# Reshaping a nanobody against bacterial acetoacetate-CoA ligase

Target, bacterial acetoacetate-CoA ligase (possibly a single domain): MRIGTAEIYRVVEQVSGVIDSLVVCCELKDGGFYMPLFVQLADNMTLNENLIHEIKTELRTKCSPRHIPDEILIISEIPYTLTGKKMEIPVRKVLMGNPVNTAFNIDSMKNPKSIDYFLKLSQKLM

Starting nanobody, numbered sequentially along its chain: EVQLVESGGGLVQPGGSLRLSCAASDYSFSTYIMGWYRQAPGKGREFVAAIFPTGATLYADSVKGRFTISRDNSKNTVYLQMNSLRAEDTAVYYCAALSLLLDLKQYWGQGTQVTVSS

Folding the sequences together gives this model.
Amino acid sequence: MRIGTAEIYRVVEQVSGVIDSLVVCCELKDGGFYMPLFVQLADNMTLNENLIHEIKTELRTKCSPRHIPDEILIISEIPYTLTGKKMEIPVRKVLMGNPVNTAFNIDSMKNPKSIDYFLKLSQKLM
Amino acid sequence: EVQLVESGGGLVQPGGSLRLSCAASDYSFSTYIMGWYRQAPGKGREFVAAIFPTGATLYADSVKGRFTISRDNSKNTVYLQMNSLRAEDTAVYYCAALSLLLDLKQYWGQGTQVTVSS
């Protein structure tokens, strides 16, 4: 099943307080899916229940029920390549259990500090 | 606040098997990375296995091929099937949950004793 991520970004990034986003769709071993949506918020914004509801409602209304993510997660920066593309595949790889240093090539990133969340995750797993 | 309760520990002979369980008290269980760690007397706590919300699994080299981590989200429970047990597997085994939220909060169980002895 293919869901257009560009459709999600157009809707989510128009929500007041959301300045950037990244969605990944992880195929589970049992054939199910896990689709987290990472959001970067404007300064002084929090990811409260009202904002979560607004994001889901906008996705349901402007896209479809299939576009509603399983989880909405906050992150300080969305990782981008030097060519300005969202790094969906490396994030998916980390969520599938691959090491951060094999999923991301820092030399090919526009914003290498954006991996700090994933480094902390790896450190907590040790 | 997540509470984790391990069970299934005990005394087993070398080459034997045990299945550990860890029940979680949180509605968000399916979103956590669940893990097993162990601590032998006089040693630090070491990683054993983890299972991501995606179903991906990680194992310490010392347990690969012998231990299997699994989860049942309908029961908010993670399992560790331990086969071909050895004396060096003797330890207190701890369940851990890692939230993927921004603070990456980690929660720990109280542990269950596994003793492998002839």
């Amino acid at each position: 099943m293919r869901i257009g991520t560009a459709e999600i970004y157009r809707v989510v990034e128009q929500v007041s307080g959301v300045i950037d986003s990244l969605v990944v769709c992880c195929e589970l071993k049992d054939g199910g899916f896990y689709m987290p949506l990472f959001v970067q918020l404007a300064d002084n914004m929090t990811l409260n229940e009202n904002l979560i509801h607004e994001i889901k409602t906008e996705l349901r209304t402007k896209c479809s029920p299939r576009h509603i993510p399983d989880e909405i997660l906050i992150i300080s920066e969305i990782p981008y390549t030097l060519t300005g593309k969202k790094m969906e595949i490396p994030v998916r790889k980390v969520l599938m259990g691959n090491p951060v240093n094999t999923a991301f090539n820092i030399d090919s990133m526009k914003n290498p500090k954006s991996i700090d969340y994933f480094l902390k995750l790896s450190q907590k797993l040790m | 606040e997540v509470q984790l309760v391990e069970s299934g520990g005990g005394l087993v002979q070398p080459g034997g098997s045990l299945r550990l369980s860890c029940a979680a008290s949180d509605y968000s269980f399916s979103t956590y990375i669940m893990g097993w760690y162990r601590q032998a007397p006089g040693k630090g706590r070491e990683f054993v296995a983890a299972i991501f919300p995606t179903g991906a699994t990680l194992y310490a080299d010392s347990v690969k091929g012998r231990f299997t981590i699994s989860r049942d989200n309908s029961k908010n429970t993670v399992y560790l099937q331990m086969n071909s047990l050895r004396a060096e597997d003797t330890a207190v085994y701890y369940c851990a949950a890692l939230s993927l939220l921004l603070d990456l909060k980690q929660y720990w169980g109280q542990g269950t004793q596994v003793t492998v002895s002839s």

All structures and binding effects described here were computed, not measured.

## 1. Pro53 to Glu and Leu58 to Gly

Replacing the binder's Pro53 with Glu and Leu58 with Gly, both in CDR2, made predicted binding much weaker. Glu53 still lay against the target's Tyr34, but Gly58 lost the contact that leucine had made with the target's Gly97. A new contact between the binder's Leu101 and the target's Leu73 did not compensate. Exchanging a rigid proline and a large hydrophobe for a charge and a flexible glycine may have loosened this region.

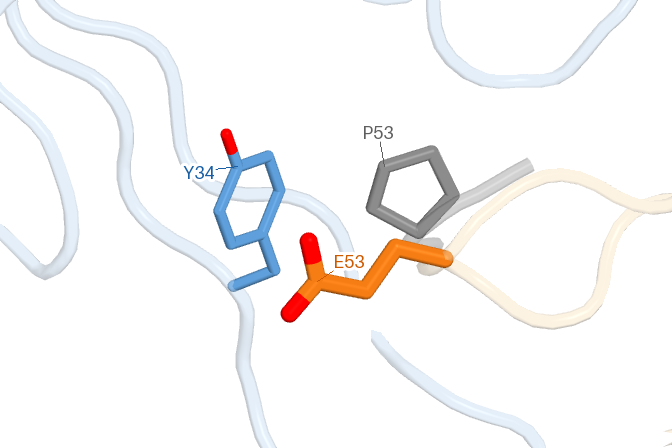
Pro53 to Glu beside the target's Tyr34, with the old side chain in gray, the new one in orange and the target in blue. Here and below, any dashes link polar atoms that lie close in one sampled model; the description keeps to bonds found in a majority of the models.

## 2. Gly55 to Trp and Asp103 to Thr

Gly55 to Trp in CDR2, together with Asp103 to Thr in CDR3, was predicted to be beneficial. Glycine had only grazed the target's Leu28 and Lys29, whereas the broad indole ring rested on Leu28. Position 103 stayed at the fringe, near the target's Lys124. The added hydrophobic contact is a plausible explanation, although neither replacement was tested alone. Both were carried forward.

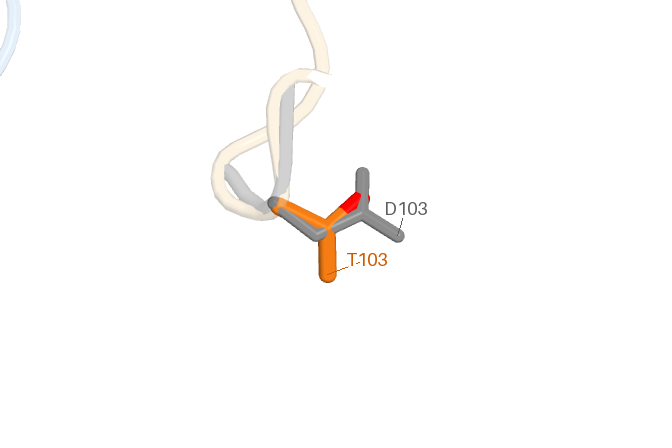
Asp103 to Thr, with no target residue near enough to be drawn.

## 3. Thr54 to Ile and Trp55 to Gln

With Thr54 changed to Ile and Trp55 to Gln in CDR2, the candidate came out far behind the best design so far in the prediction. Threonine had touched the target's Cys26, Leu95 and Met96 and hydrogen-bonded to the Leu95 backbone. Isoleucine, which has no hydroxyl, lost all of these and met the target's Leu28 and Tyr34 instead. Gln55 found no lasting partner, so two neighboring holds were disturbed at once.

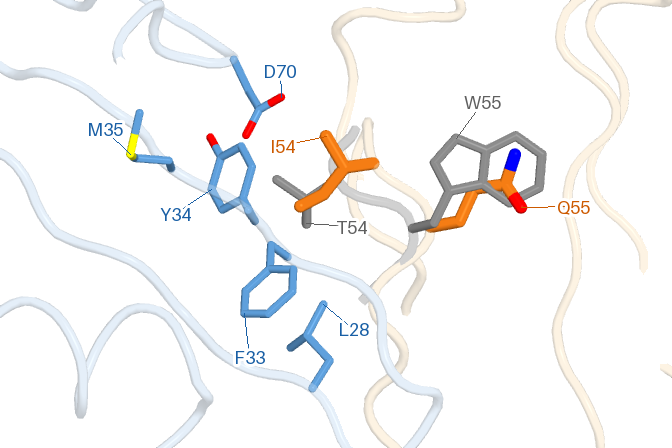
Thr54 to Ile and Trp55 to Gln near the target's Leu28, Phe33 and Tyr34, with the old binder laid onto the new pose.

## 4. Ile33 to Pro

The single CDR1 replacement Ile33 to Pro was predicted to be strongly deleterious. Isoleucine had leaned on the target's Leu121, and with proline the complex could not be modelled reliably. Proline restricts the backbone and lacks an amide hydrogen, so it may have distorted the strand that supports this contact.

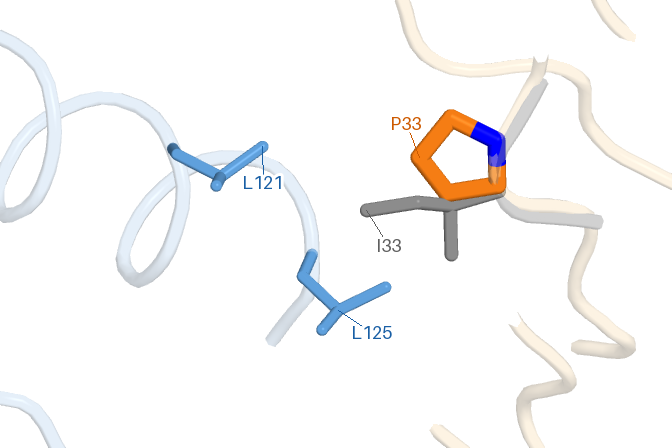
Ile33 to Pro near the target's Leu121 and Leu125, with the variant laid onto the earlier design's pose.

## 5. Thr31 to Glu and Leu102 to Val

A candidate combining Thr31 to Glu in CDR1 with Leu102 to Val in CDR3 was inferior by the score. Position 31 sat against the target's Glu71, so the replacement brought two negative charges together. Val102 kept leucine's contact with the target's Ile74. Repulsion is the likelier cause, though the shorter valine may have contributed.

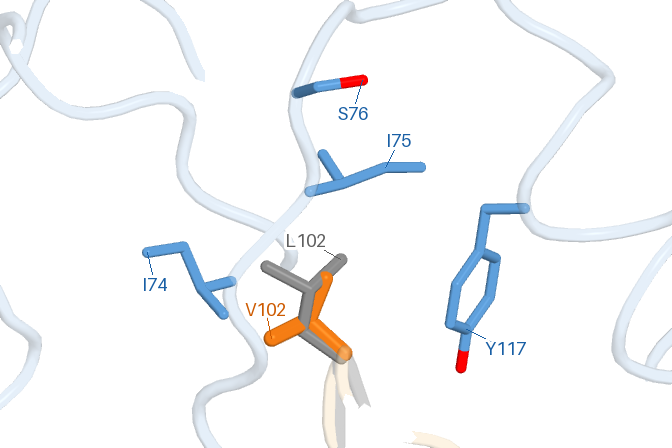
Leu102 to Val near the target's Ile74, Ile75, Ser76 and Tyr117.

## 6. Phe52 to Gly and Ala56 to Val

Predicted binding was far weaker after Phe52 to Gly and Ala56 to Val in CDR2, and no dependable binding arrangement emerged. The phenyl ring had spanned the target's Leu95, Gly97 and Leu125, while the alanine had nestled against its Met96. Removing the ring probably left a large hydrophobic gap, and the branched valine may have crowded its site.

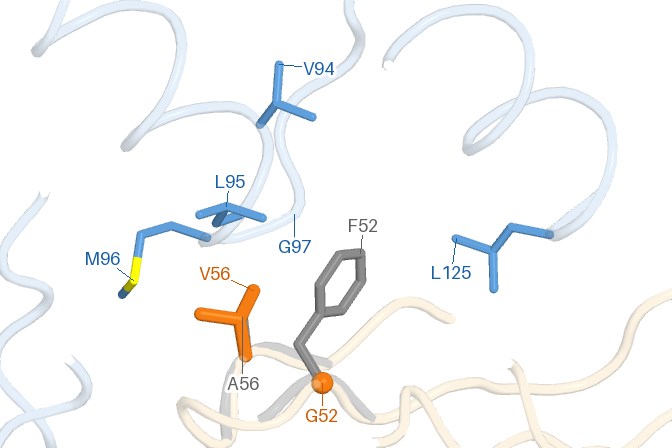
Phe52 to Gly and Ala56 to Val near the target's Leu95, Met96, Gly97 and Leu125, with the variant laid onto the earlier design's pose.

## 7. Leu101 to Ile and Leu104 to Val

Two conservative CDR3 replacements, Leu101 to Ile and Leu104 to Val, left the candidate far behind in the prediction. Position 101 was marginal to the interface before and after. Leu104, however, had lain along a target helix, touching Tyr117, Lys120, Leu121 and Lys124 and hydrogen-bonding to Lys124 through its own backbone. Valine lost both that bond and the Lys120 contact, suggesting that leucine's reach mattered.

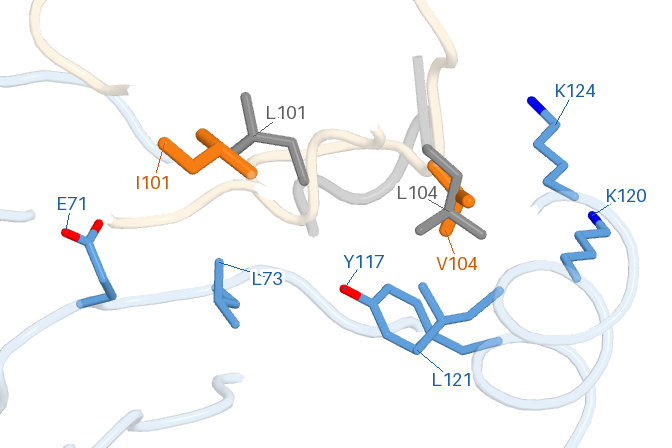
Leu104 to Val and Leu101 to Ile among the target's Leu73, Tyr117, Lys120, Leu121 and Lys124.

## 8. Leu58 to Phe and Leu102 to Ile

Leu58 to Phe in CDR2, paired with Leu102 to Ile in CDR3, was markedly inferior by the score. The two positions still met the target's Gly97 and Ile74, respectively, and the binder's Ile33 even gained a contact with the target's Leu125. The contacts do not explain this result.

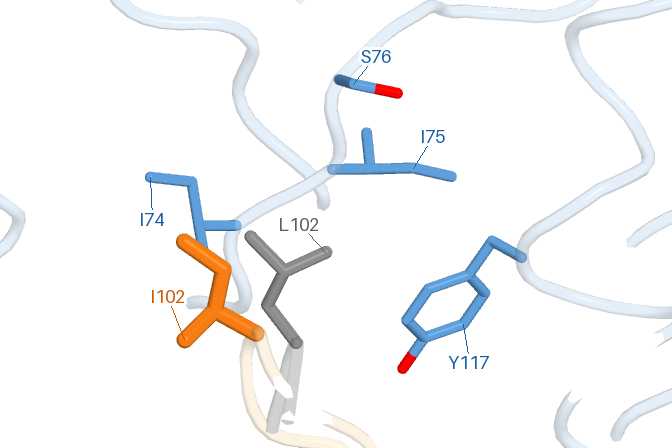
Leu102 to Ile beside the target's Ile74, Ile75, Ser76 and Tyr117.

## 9. Leu100 to Tyr and Leu102 to Glu

Changing Leu100 to Tyr and Leu102 to Glu in CDR3 was predicted to be highly deleterious. Tyr100 retained leucine's contacts with the target's Leu73 and Leu121 and its backbone hydrogen bond to Tyr117, and also reached Tyr34 and Leu95. Although further contacts appeared elsewhere, the binder's Thr54 no longer nestled against the target's Leu95. The bulky ring may have nudged CDR2 aside, and Glu102 put a charge against the target's nonpolar Ile74. More contacts did not mean a better prediction.

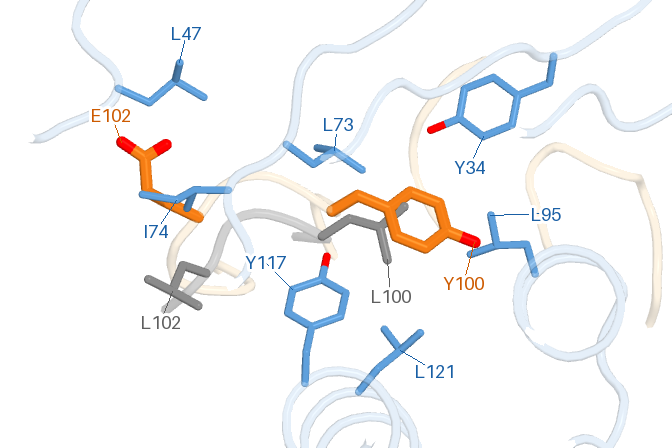
Leu100 to Tyr and Leu102 to Glu near the target's Tyr34, Leu73, Ile74, Leu95, Tyr117 and Leu121.

## 10. Thr31 to Val

On its own, Thr31 to Val in CDR1 gave stronger predicted binding. Valine has nearly threonine's shape, with a methyl in place of the hydroxyl, and it stayed against the target's Glu71. The neighboring binder residue Ser30 gained hydrogen bonds to the target's Glu71 and, through its backbone, Tyr34. A compact nonpolar side chain seems to have seated the loop better. Val31 joined Trp55 and Thr103 in the best design so far.

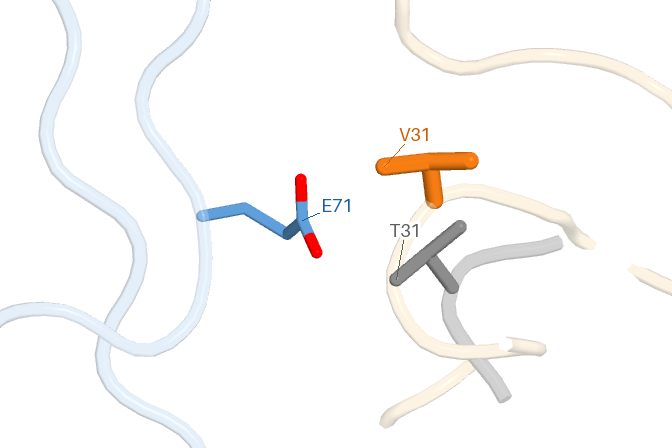
Thr31 to Val beside the target's Glu71.

## 11. Phe52 to Tyr and Leu98 to Tyr

The candidate with Phe52 to Tyr in CDR2 and Leu98 to Tyr in CDR3 fell far behind in the prediction. Tyr52 added the target's Met96 to its partners, but Tyr98 kept only Leu125 from leucine's contacts with the target's Leu121, Lys124 and Leu125. The binder shifted, gaining some contacts while its Ser30 and Val31 lost their hold. The larger, more polar side chains may not have fitted the original arrangement.

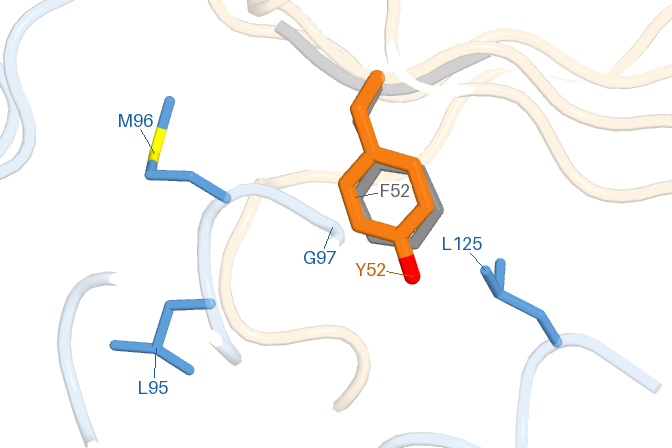
Phe52 to Tyr near the target's Leu95, Met96, Gly97 and Leu125, with the old binder laid onto the new pose.

## 12. Thr54 to Val and Thr103 to Gln

Thr54 to Val in CDR2, with Thr103 to Gln in CDR3, weakened predicted binding considerably. Position 103 remained peripheral. Val54 still touched the target's Cys26, Tyr34 and Met96 and added Leu28, but lost both the contact with Leu95 and the hydrogen bond to its backbone. The same hydroxyl-to-methyl exchange that had helped at position 31 here removed a group with a specific partner, which probably accounts for the difference.

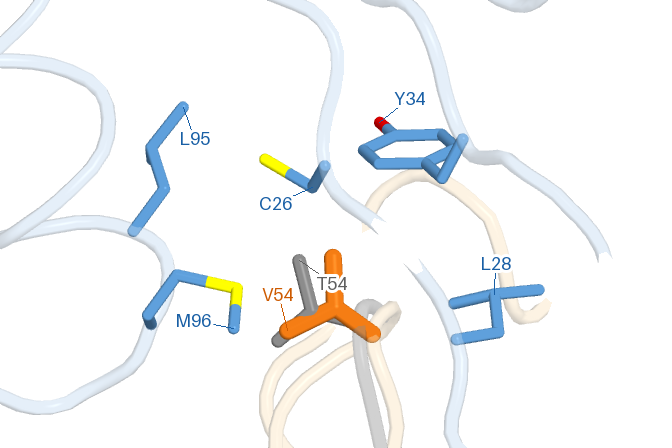
Thr54 to Val among the target's Cys26, Leu28, Tyr34, Leu95 and Met96.

## 13. Thr54 to Glu

Tested alone, Thr54 to Glu in CDR2 was far inferior by the score, and the binder could not be placed with confidence. Threonine had fitted among the target's Cys26, Tyr34, Leu95 and Met96. Glutamate was probably too long and too charged for this largely nonpolar niche, and its carboxylate cannot donate a hydrogen bond to a backbone carbonyl.

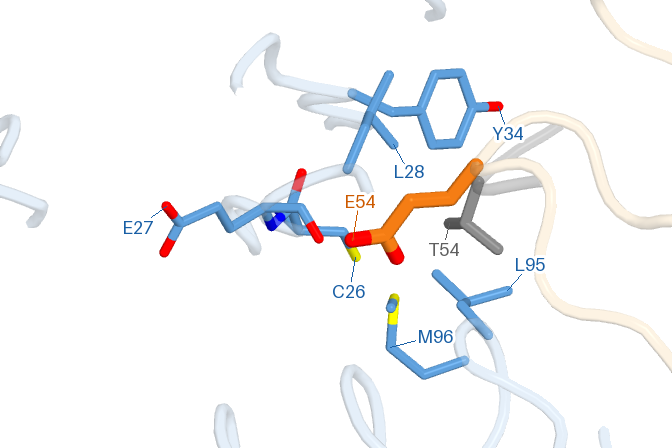
Thr54 to Glu near the target's Cys26, Tyr34, Leu95 and Met96, with the variant laid onto the earlier design's pose.

## 14. Ala50 to Gln and Leu58 to Val

Together, Ala50 to Gln and Leu58 to Val in CDR2 were predicted to be severely deleterious, leaving the complex's geometry uncertain. Alanine had just brushed the target's Leu125, and leucine had covered its Gly97. Glutamine may have intruded on a tight hydrophobic space, or valine may have fitted less well than leucine.

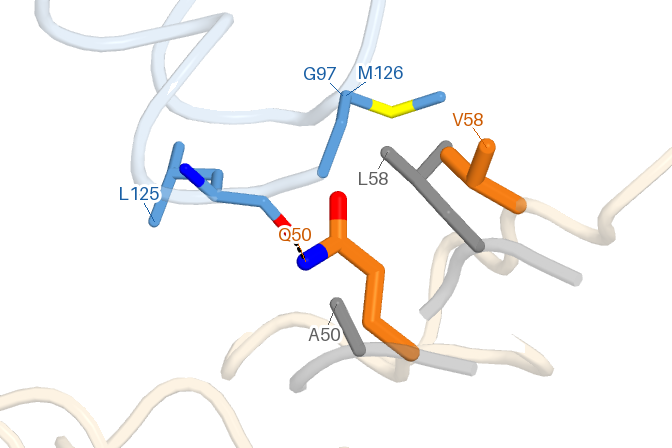
Leu58 to Val and Ala50 to Gln near the target's Gly97, Leu125 and Met126.

## 15. Ile33 to Val

Predicted binding was weaker with Ile33 to Val in CDR1. One carbon shorter, valine lost the contact with the target's Leu121 and only skimmed its Leu125. The binder's Trp55 settled against the target's Leu28 without making up the difference. Along with the proline result, this suggests that the site needed isoleucine's full length.

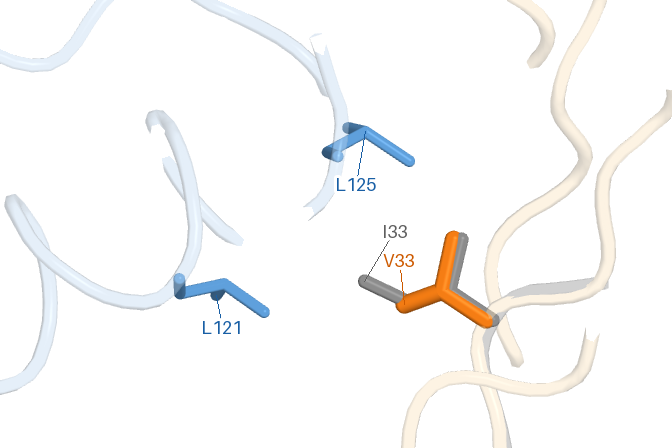
Ile33 to Val near the target's Leu121 and Leu125.

## 16. Thr54 to Val and Leu102 to Tyr

Combining Thr54 to Val in CDR2 with Leu102 to Tyr in CDR3 put the candidate well behind in the prediction. Tyr102 preserved the contact with the target's Ile74, while Val54 again lost the contact and hydrogen bond with the target's Leu95. That recurring loss points to the threonine hydroxyl, though valine was never tested alone here.

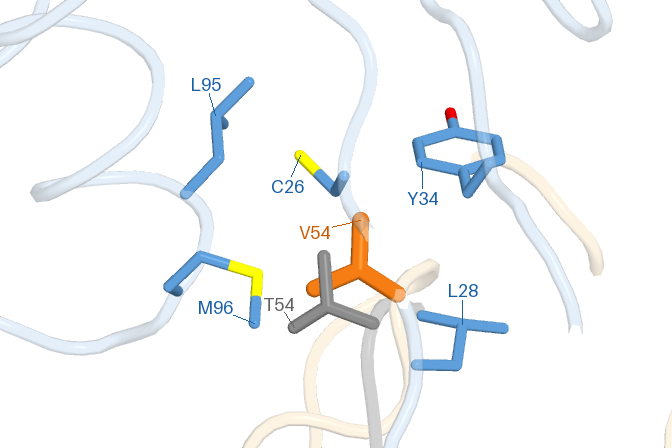
Thr54 to Val near the target's Cys26, Leu28, Tyr34, Leu95 and Met96.

## 17. Val31 to Tyr and Ala56 to Leu

Val31 to Tyr in CDR1 and Ala56 to Leu in CDR2 made predicted binding much weaker, with no trustworthy model of the complex. The original small side chains had sat directly against the target's Glu71 and Met96, respectively. Either enlargement could have held the two surfaces apart.

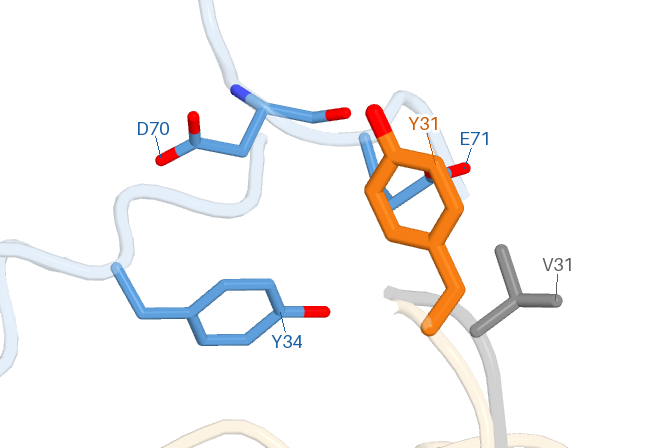
Val31 to Tyr near the target's Tyr34, Asp70 and Glu71, with the variant laid onto the earlier design's pose.

## 18. Ser30 to Gly and Leu101 to Arg

Ser30 to Gly in CDR1, with Leu101 to Arg in CDR3, came out ahead in the prediction. Gly30 gave up serine's interactions with the target's Glu71 but kept the backbone hydrogen bond to its Tyr34. The binder's Ser28 took over hydrogen bonding to Glu71, and its Trp55 rested on the target's Leu28. Arg101, like leucine, lay only loosely near the target's Leu73 and Tyr117. Glycine may have let CDR1 relax, and arginine may have suited an exposed position, but their effects could not be separated. Both were kept.

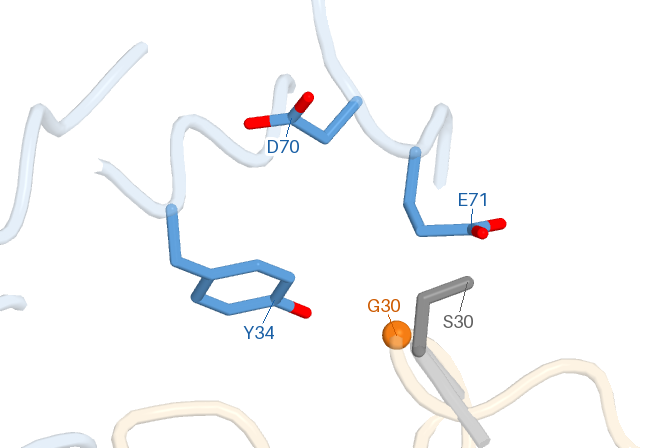
Ser30 to Gly near the target's Tyr34, Asp70 and Glu71.

## The resulting design

The best design overall carried Ser30 to Gly, Thr31 to Val, Gly55 to Trp, Leu101 to Arg and Asp103 to Thr. It was far superior to the starting nanobody by the score, and its interface was predicted with confidence.

Final nanobody: EVQLVESGGGLVQPGGSLRLSCAASDYSFGVYIMGWYRQAPGKGREFVAAIFPTWATLYADSVKGRFTISRDNSKNTVYLQMNSLRAEDTAVYYCAALSLRLTLKQYWGQGTQVTVSS

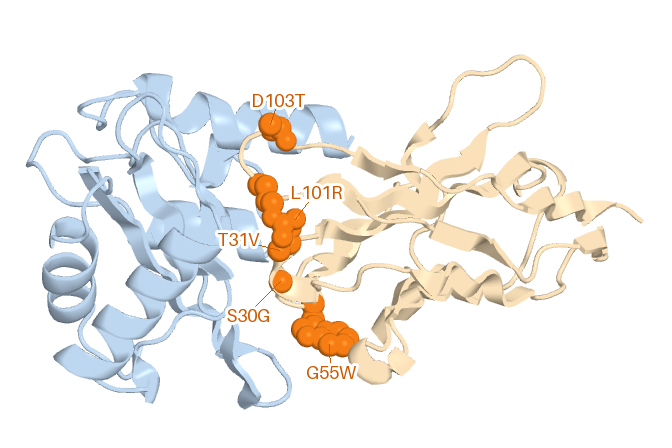
The final complex, with the target in pale blue, the binder in pale orange and the side chains that differ from the start as orange spheres.

## What the predictions favor against this target

The predictions favor a closely fitted hydrophobic core. The binder's Ile33, Leu98, Leu100 and Leu104 covered the target's helical stretch from Tyr117 to Leu125, with Leu102 on its Ile74. Hydrogen bonds from the binder's Tyr37 and Gln106 to the backbone of the target's Leu125 and Lys124 bordered this core.

Around the target's Leu95 to Gly97, they favor a binder with aromatic Phe52, small Ala56, aliphatic Leu58 and especially Thr54, whose short side chain combined a snug fit with a hydrogen bond. Gains came at the rim: compact, uncharged Val31 beside the target's Glu71 and, as parts of pairs, Trp55 over the target's Leu28, flexible Gly30, and polar residues at binder positions 101 and 103.

On the binder, the predictions argue against shortening Ile33, introducing proline there, or replacing Thr54. With less certainty, because these replacements came in pairs, they also disfavor a negative charge at position 31, bulk at 50 or 56, removing the ring at 52, and exchanging the interface leucines even for similar hydrophobes.